User: Which surface of this target, an Immunity protein 63 domain-containing protein from Bacteroidota, does my antibody Fv cover?

Target: MDNNEKIYSFLKSNGFELIEKDTSAFFGDYYDTFSNGFFQLRFSSSKSFETVDIRSNQPNESWYDLALVKALLYDEKNLNNVTFIEEHRSFLQKKLTNIAELFSDVDYPATKKRLEELGNERAEQMFPGMRK

Starting Fv: VH: EVQLVESGGGLVQPGGSLRLSCAASGFISDKSLFHWVRQAPGKGLEWVASILLSSGSTSYADSVKGRFTISADTSKNTAYLQMNSLRAEDTAVYYCARTDFYFANYRPIFSENDYWGQGTLVTVSS VL: DIQMTQSPSSLSASVGDRVTITCRASQSINYYLAWYQQKPGKAPKLLIYSYSNLASGVPSRFSGSRSGTDFTLTISSLQPEDFATYYCQQYGSGFTFGQGTKVEIK

A model of the two together, with the target as the first chain:
């Protein structure tokens, strides 16, 4: 049973539509992309690693690990904490409205700056306990 | 093919110092993490220290903090372990290892490549 | 630091047996787990990275799986060259090896 069935139904009930499904599955990999017109969520598996990425619908925007949005909203200090797919699903179910505010046209420029700062800090923390 | 060769092991008295080297042949990406891992006679593997080549960031096992220093000279394709205030419990074969990785969407992804040297013996005995 | 509790510490098995070795992480490490094989007098050899991906050149009789913080290495049909010591290593929060599992011929 695909564990994404419940989260997919939840997203559809909240105005998301499936806009892309990978039909060229190499090595059993997949990804499904949902959009609500303002941002996209991409569920993917690569070499058995399941994860969720998020991207603004604005042109030429980059994908971010959804875990960085979670870190932003919960003020998480250890940015390299492991986030399982089940945690991504739970986060989406609990915080979809807050995520939507962060990706609104008004707030997204600030959100983007914050996510890039967190992403750079995550790279500095890539292995907890490492320091310059 | 990449090879790692450790050197600098030997017999040393407690309280002494020793510097280990890990010379790599072949290309080394700045997206590499070098490790020192040791194994006491008849015992399991113990991680000692790591250095991330891109930033120079380091990490140490609690058992060696303040006594050991990991470093790297990328122009020489060489990592080092400076070991000071050596103790009998530091007696082990010391391996150098390398792990490559890259980032996608700010997520670290480790490559399937992992390289180990053959080890160099350090004996700390009075 | 994250502790890796590896079990069993040793086992005896015959050629052709299915062998299962487990590691439990003291906290979440996502998929950042590796399995290594080590033969006497040799450096460890990477078998599995990211808990389930076979390293280059590793035979398909080796497999890895995860359930939460419990990780399993399985050898589906033990071969003579598989008698060795196996270690798990987490790399999600620092670096930590399990104690090792010695697989001996019965």
């Amino acid at each position: 049973m695909d564990n994404n069935e419940k989260i997919y139904s939840f997203l559809k009930s909240n105005g998301f539509e499936l806009i892309e499904k990978d039909t060229s599955a190499f090595f059993g990999d997949y990804y499904d992309t949902f959009s609500n017109g303002f941002f996209q969520l991409r569920f993917s598996s690569s070499k058995s690693f399941e994860t969720v990425d998020i991207r603004s619908n604005q042109p030429n925007e980059s994908w971010y690990d959804l875990a960085l949005v979670k870190a932003l909203l919960y003020d998480e200090k250890n940015l390299n904490n492991v986030t399982f797919i089940e945690e991504h699903r739970s986060f989406l179910q609990k915080k979809l409205t807050n995520i939507a505010e962060l990706f609104s046209d008004v707030d997204y420029p600030a959100t983007k700056k914050r996510l890039e700062e967190l992403g750079n800090e995550r790279a500095e923390q890539m292995f907890p306990g490492m320091r310059k | 093919e990449v090879q790692l060769v450790e050197s600098g092991g030997g017999l040393v008295q407690p309280g002494g110092s020793l510097r280990l080297s890990c010379a790599a042949s072949g290309f080394i990406s700045d997206k590499s993490l070098f490790h020192w891992v040791r194994q006491a006679p008849g015992k399991g593997l113990e991680w000692v220290a790591s250095i991330l080549l891109s930033s120079g960031s380091t990490s140490y096992a609690d058992s060696v903090k303040g006594r050991f220093t990991i470093s790297a000279d990328t122009s020489k394709n060489t990592a080092y372990l400076q070991m000071n205030s050596l103790r009998a419990e530091d007696t082990a074969v010391y391996y150098c290892a390398r792990t490559d990785f890259y980032f996608a969407n700010y997520r670290p992804i480790f490559s399937e490549n992992d390289y180990w040297g053959q080890g160099t013996l350090v004996t700390v005995s009075s | 630091d994250i502790q890796m509790t590896q079990s069993p510490s040793s086992l005896s098995a015959s050629v052709g047996d299915r062998v299962t070795i487990t590691c439990r992480a003291s906290q979440s490490i996502n998929y950042y787990l590796a399995w290594y094989q080590q033969k006497p007098g040799k450096a460890p050899k990477l078998l599995i990275y990211s808990y389930s991906n076979l390293a280059s050149g590793v035979p398909s009789r080796f497999s890895g799986s995860r359930s939460g913080t419990d990780f399993t290495l399985t050898i589906s049909s033990l071969q003579p060259e598989d008698f060795a010591t196996y270690y798990c290593q987490q790399y999600g929060s620092g670096f930590t090896f399990g104690q090792g599992t010695k697989v001996e011929i019965k």

Model: It covers a strand surface carrying F49, T51 and D53, the loops around D65 and V82, and a late helix running through M126 into a tail with F127 and M130. CDR-H3 spans strand and helix, CDR-H2 meets the tail, and the light chain lies over F49 and V82.

H: and L: mark the antibody's heavy and light chains, target residues have no prefix, and numbering is sequential along each chain. All structures and effects of edits are inferred from computer predictions, not measured. Each step is compared with the reference, the best design so far.

User: What does L:G92H do in CDR-L3?

Model: It is predicted to be beneficial. Glycine only grazes N80 and P128, whereas histidine rests against N80 and hydrogen-bonds to it through its own backbone. L:G94 gains a backbone hydrogen bond with M126, though H:T58 loses one with R131. Adding a side chain may fill spare room here. The edit joins the reference.

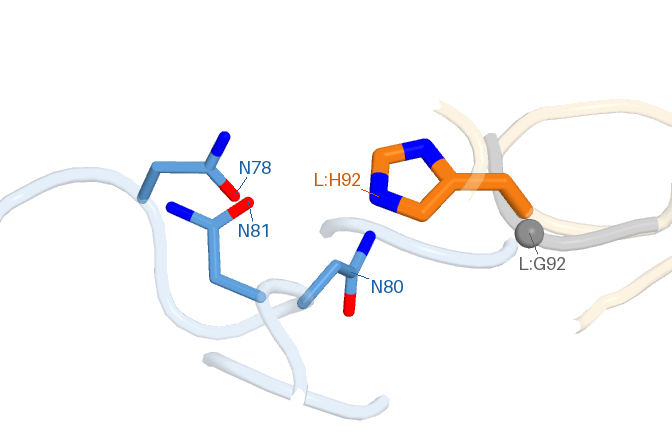
L:G92H near N78, N80 and N81, with the old binder laid onto the new pose, the old side chain gray, the new one orange and target residues blue. Throughout, dashed lines are the polar contacts of just the one model drawn; the text counts only contacts that most of the models share.

User: And H:P108I in CDR-H3?

Model: The modelled interaction gets much weaker. Proline lies against M126, but the isoleucine variant cannot be placed reliably, so its contacts are unknown. Proline's rigid ring may help shape the loop in this sequence. The reference keeps it.

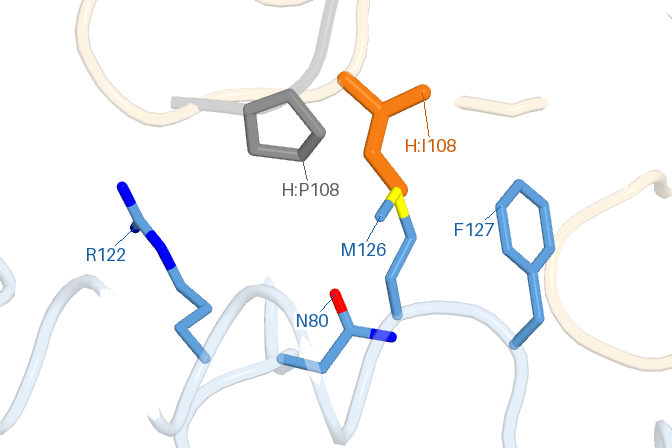
H:P108I near N80, R122, M126 and F127.

User: What about L:N30T with L:Y91L?

Model: The pair is predicted to boost binding. In CDR-L1, asparagine sits against V82, while threonine only skims N80, N81 and V82. In CDR-L3, leucine trades tyrosine's faint touch on M126 for one on F127. The hydrogen bonds from L:H92 and L:G94 disappear, so the contacts do not explain the gain. Both edits carry forward, with neither credited alone.

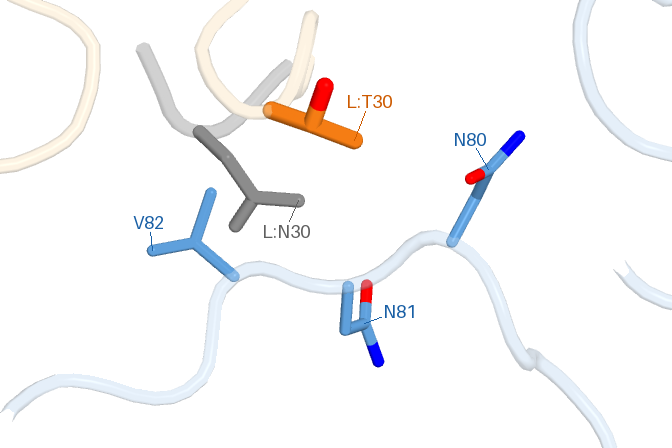
L:N30T near N80, N81 and V82.

User: How does L:T30D with L:H92Y fare?

Model: This variant is far less likely to bind, by the model. In the reference, L:T30 brushes the V82 loop and L:H92 now leans on P128; the variant has no dependable placement. A charge near V82 or a larger ring near P128 could be responsible. Both edits are dropped.

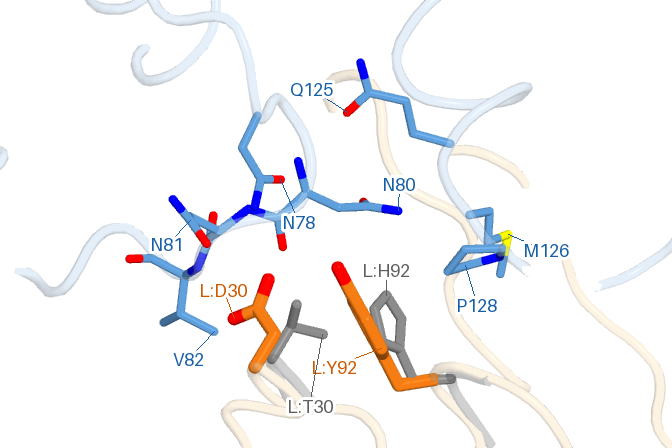
L:H92Y and L:T30D, laid onto the earlier design's pose, near N80, V82, M126 and P128.

User: What does H:P108I do on the current reference?

Model: It is again predicted to be strongly deleterious. Proline's contact with M126 gives way to an uncertain complex, so the light-chain changes do not make isoleucine acceptable. Proline stays.

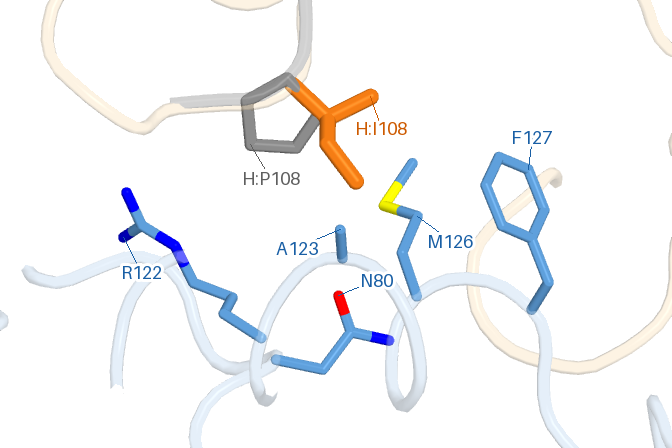
H:P108I near R122, A123, M126 and F127.

User: And H:L52T with L:S93N?

Model: Together they are predicted to diminish binding sharply. In CDR-H2, leucine lightly touches F127 and M130, and threonine brushes only M130. In CDR-L3, serine hydrogen-bonds to the backbone of P128, while asparagine finds no lasting partner. L:F95 also loses F127, although H:S55 gains P128 and G129. Either edit could disturb the fit around the tail, and neither is kept.

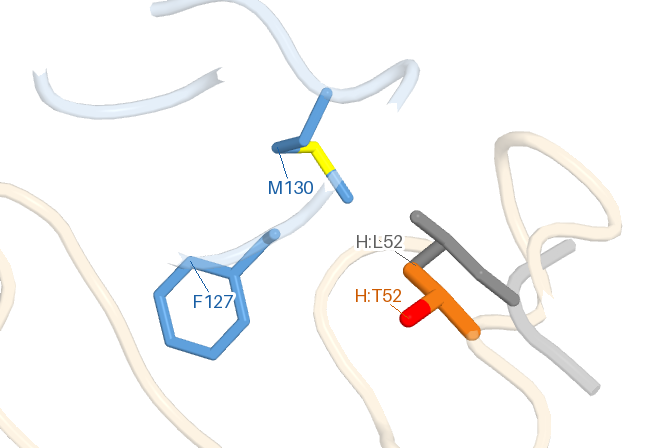
H:L52T near F127 and M130.

User: What happens with H:F110Y and L:Y51W?

Model: Predicted binding falls steeply. Beforehand, H:F110 in CDR-H3 lies against M126 and F127, and L:Y51 in CDR-L2 against F49; afterwards, no arrangement is trustworthy. A hydroxyl may suit that nonpolar patch poorly, or tryptophan may crowd F49. The reference is unchanged.

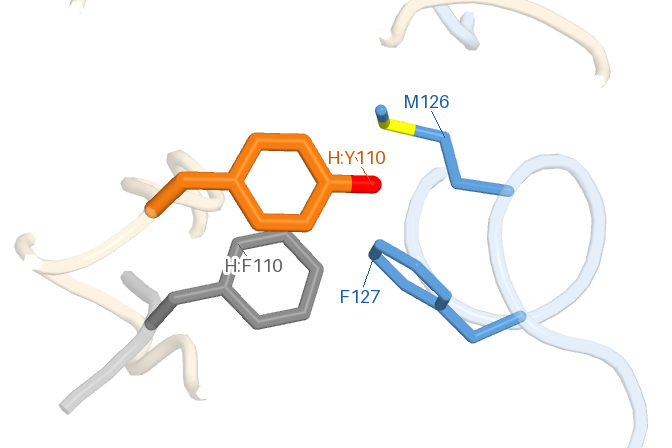
H:F110Y near M126 and F127.

User: What about H:Y106W with H:P108I?

Model: The modelled interaction gets stronger. Tryptophan keeps tyrosine's contacts with Y64, L68, E116 and G119, along with its backbone hydrogen bond to R122, and also reaches N120 and K132. Isoleucine extends proline's M126 contact to A123 and M130, a good match for a nonpolar side chain.

Since isoleucine alone fares badly on this same reference, its effect depends on its neighbor. The larger ring may steady the loop in a shape that suits it, but tryptophan is not tested alone. Both edits enter the reference.

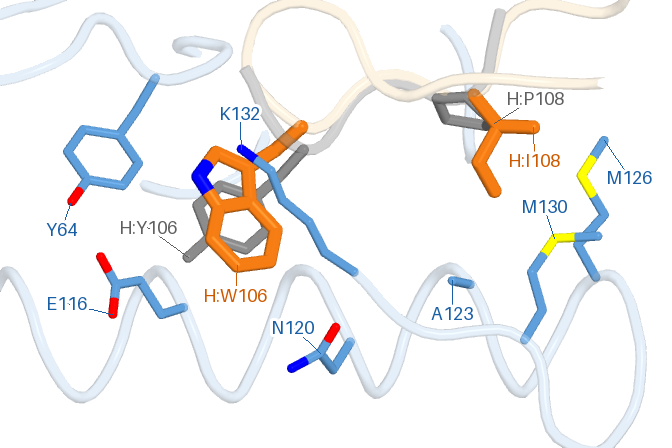
H:Y106W and H:P108I near Y64, E116, N120, A123, M126, M130 and K132.

User: What does H:R107Y, between those two, do?

Model: It is predicted to be highly deleterious. Arginine forms salt bridges with D53 and D65, hydrogen-bonds to the backbone of V52 and lies along T51. With tyrosine, the binder's position is unresolved. A neutral ring cannot balance those acidic side chains, which probably explains the loss. Arginine stays.

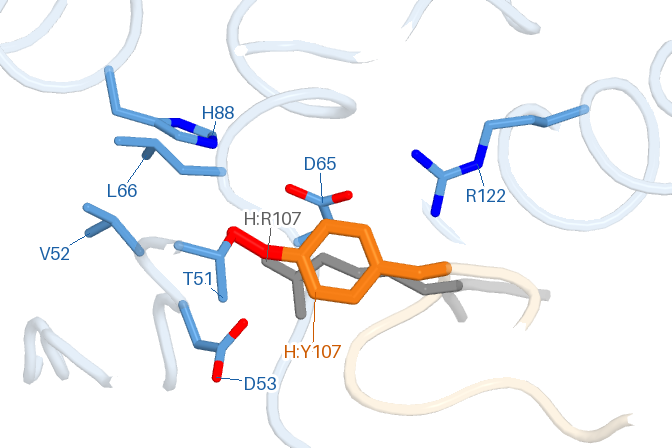
H:R107Y near T51, V52, D53 and D65.

User: And H:I108A with L:Y32Q?

Model: By the model, binding becomes much less likely. The edits replace isoleucine against A123, M126 and M130, and a CDR-L1 tyrosine against N81, V82 and M126. No reliable complex emerges. Both reduce the nonpolar surface around M126, a plausible cause, though their effects cannot be separated here. Neither is retained.

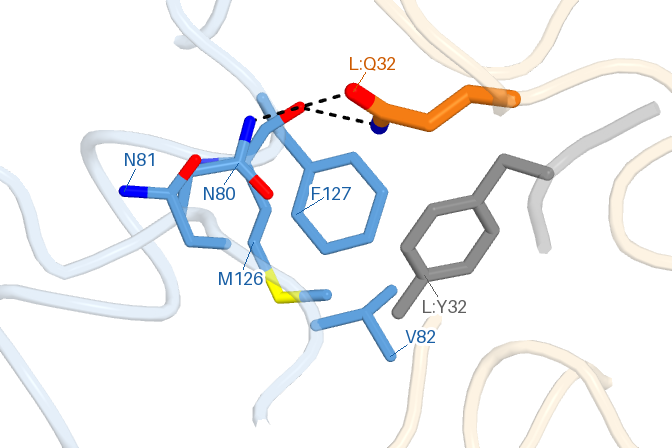
L:Y32Q near N81, V82, M126 and F127.

User: What about L:Y32T alone?

Model: It is predicted to be neutral. Threonine holds none of tyrosine's contacts with N81, V82 and M126, while L:T30 picks up N80. The ring therefore seems dispensable, which casts more suspicion on H:I108A in the previous step, although glutamine could behave differently from threonine. The reference keeps tyrosine.

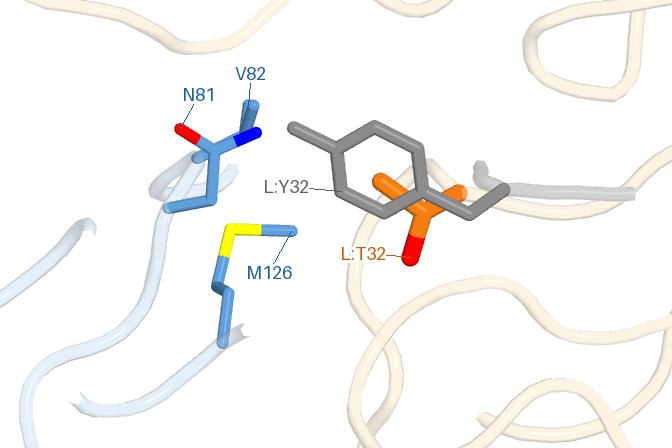
L:Y32T near N81, V82 and M126.

User: How does H:L52V fare?

Model: The modelled interaction weakens greatly. Leucine now lies against F127, G129 and M130, and valine retains only F127. Nearby, H:S50, H:S55 and H:S57 lose contacts with the tail, despite gains in CDR-H3. Like threonine earlier, valine is shorter and branches close to the backbone, so it may lack the reach to support the tail. Leucine remains.

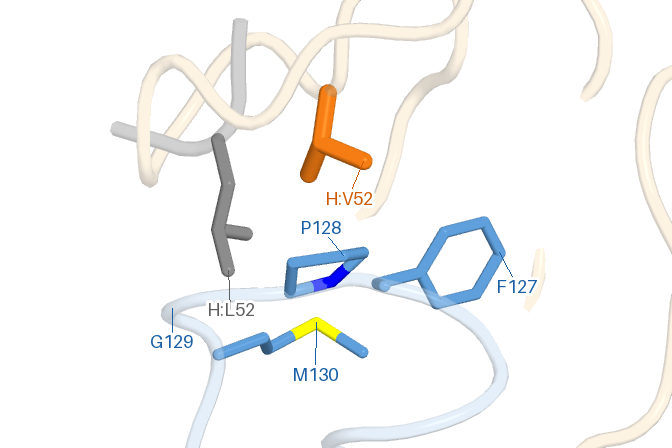
H:L52V near F127, P128, G129 and M130.

User: And H:L52R?

Model: It is predicted to diminish binding, though less than valine does. Arginine hydrogen-bonds to the backbone of G129 but gives up leucine's close fit against F127, G129 and M130. Length alone seems insufficient: this spot appears to prefer nonpolar bulk to a charged tip. The reference stands.

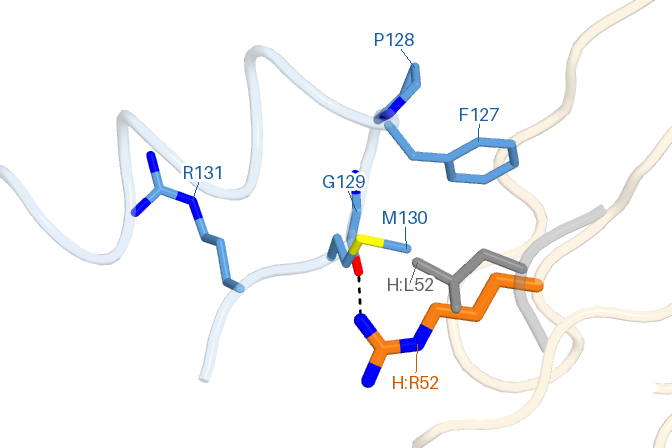
H:L52R near F127, G129, M130 and R131.

User: What do L:T30N and L:Y32P do together?

Model: The modelled interaction stays about the same. Asparagine contacts V82 just as threonine now does, while proline loses tyrosine's contacts with N81, V82 and M126. L:H92 gains a hydrogen bond to the backbone of N80, and L:N53 loses K47. This again suggests that the ring at L:32 is optional. Neither edit is adopted.

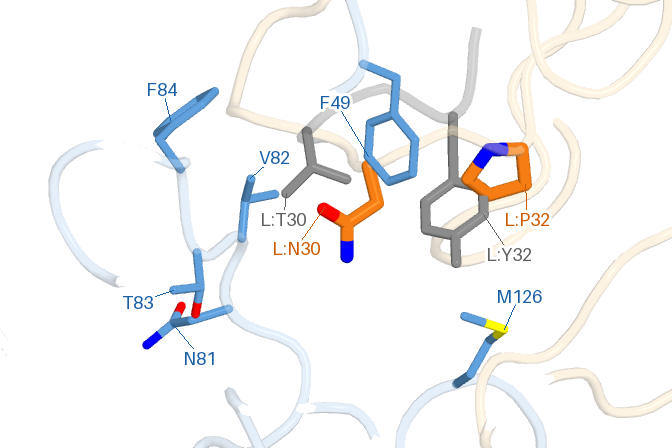
L:T30N and L:Y32P near F49, N81, V82, F84 and M126.

User: What about H:F103Q with L:Y32W?

Model: The combination is predicted to be strongly deleterious. In CDR-H3, phenylalanine lies against A123, R131 and K132, whereas glutamine only grazes G119 and A123. Tryptophan keeps V82 but loses tyrosine's N81 and M126 contacts. The binder shifts, and CDR-H2 exchanges contacts at F127 and G129 for others at M130 and R131. Losing the phenylalanine ring may matter, but so may the extra bulk at L:32. Both edits are set aside.

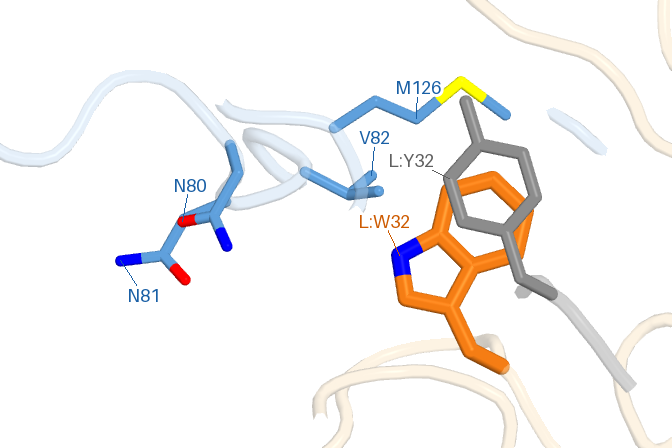
L:Y32W near N80, N81, V82 and M126.

User: And L:Y51S?

Model: The design is less likely to bind, by the model. Tyrosine in the reference hydrogen-bonds to the backbone of S48, while serine makes no persistent contact. Both carry a hydroxyl, but serine is probably too short to deliver it. Tyrosine is retained.

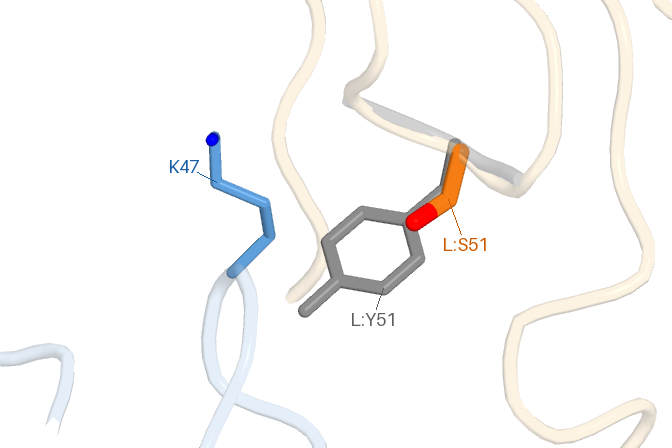
L:Y51S near K47, with the old binder laid onto the new pose.

User: What happens with H:R107N and L:T30L?

Model: The modelled interaction gets far weaker. Arginine's salt bridges with D53 and D65 are no longer possible, and leucine replaces threonine beside V82. The variant's placement is too uncertain to describe. Losing the positive charge is the likelier cause, given H:R107Y, but leucine's share is unknown. Neither edit is kept.

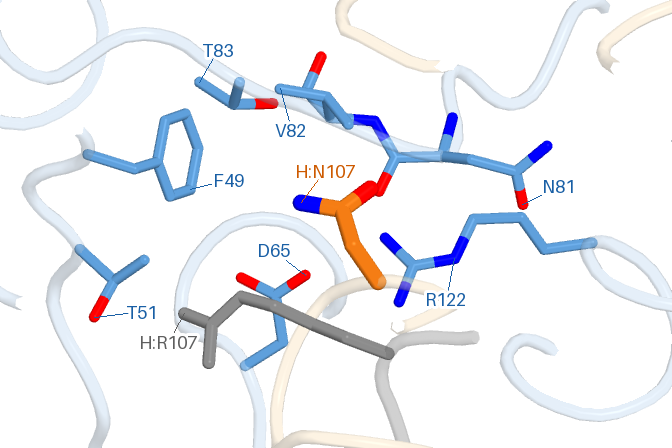
H:R107N, laid onto the earlier design's pose, near F49, T51, D65 and R122.

User: Which design comes out best overall?

Model: The reference carrying L:G92H, L:N30T, L:Y91L, H:Y106W and H:P108I. It is predicted to bind far better than the start, with a confidently modelled interface.

Final Fv: VH: EVQLVESGGGLVQPGGSLRLSCAASGFISDKSLFHWVRQAPGKGLEWVASILLSSGSTSYADSVKGRFTISADTSKNTAYLQMNSLRAEDTAVYYCARTDFYFANWRIIFSENDYWGQGTLVTVSS VL: DIQMTQSPSSLSASVGDRVTITCRASQSITYYLAWYQQKPGKAPKLLIYSYSNLASGVPSRFSGSRSGTDFTLTISSLQPEDFATYYCQQLHSGFTFGQGTKVEIK

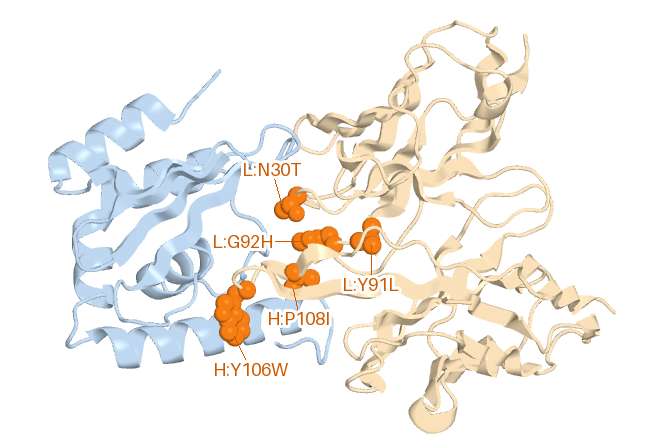
The whole final complex, with the target pale blue, the binder pale orange and side chains that differ from the start as orange spheres.

User: So what does this target want from a binder?

Model: The predictions favor a CDR-H3 that combines charge with nonpolar bulk. H:R107 pairs with D53 and D65, supported by hydrogen bonds from H:N105. H:W106 lies between Y64 and the helix, and H:I108 covers A123, M126 and M130; those edits are favored as a pair. H:F103 and H:F110 add aromatic contacts along the helix and tail, though each is changed only alongside another edit.

Around that core, the predictions favor leucine at H:52 against F127, G129 and M130, tyrosine at L:51 reaching S48, and histidine over glycine at L:92. L:T30 and L:L91 earn their place together, while L:32 tolerates some smaller residues.

They argue against removing the charge at H:107, putting short or charged side chains at H:52, shrinking L:51 to serine, and introducing isoleucine at H:108 without tryptophan at H:106.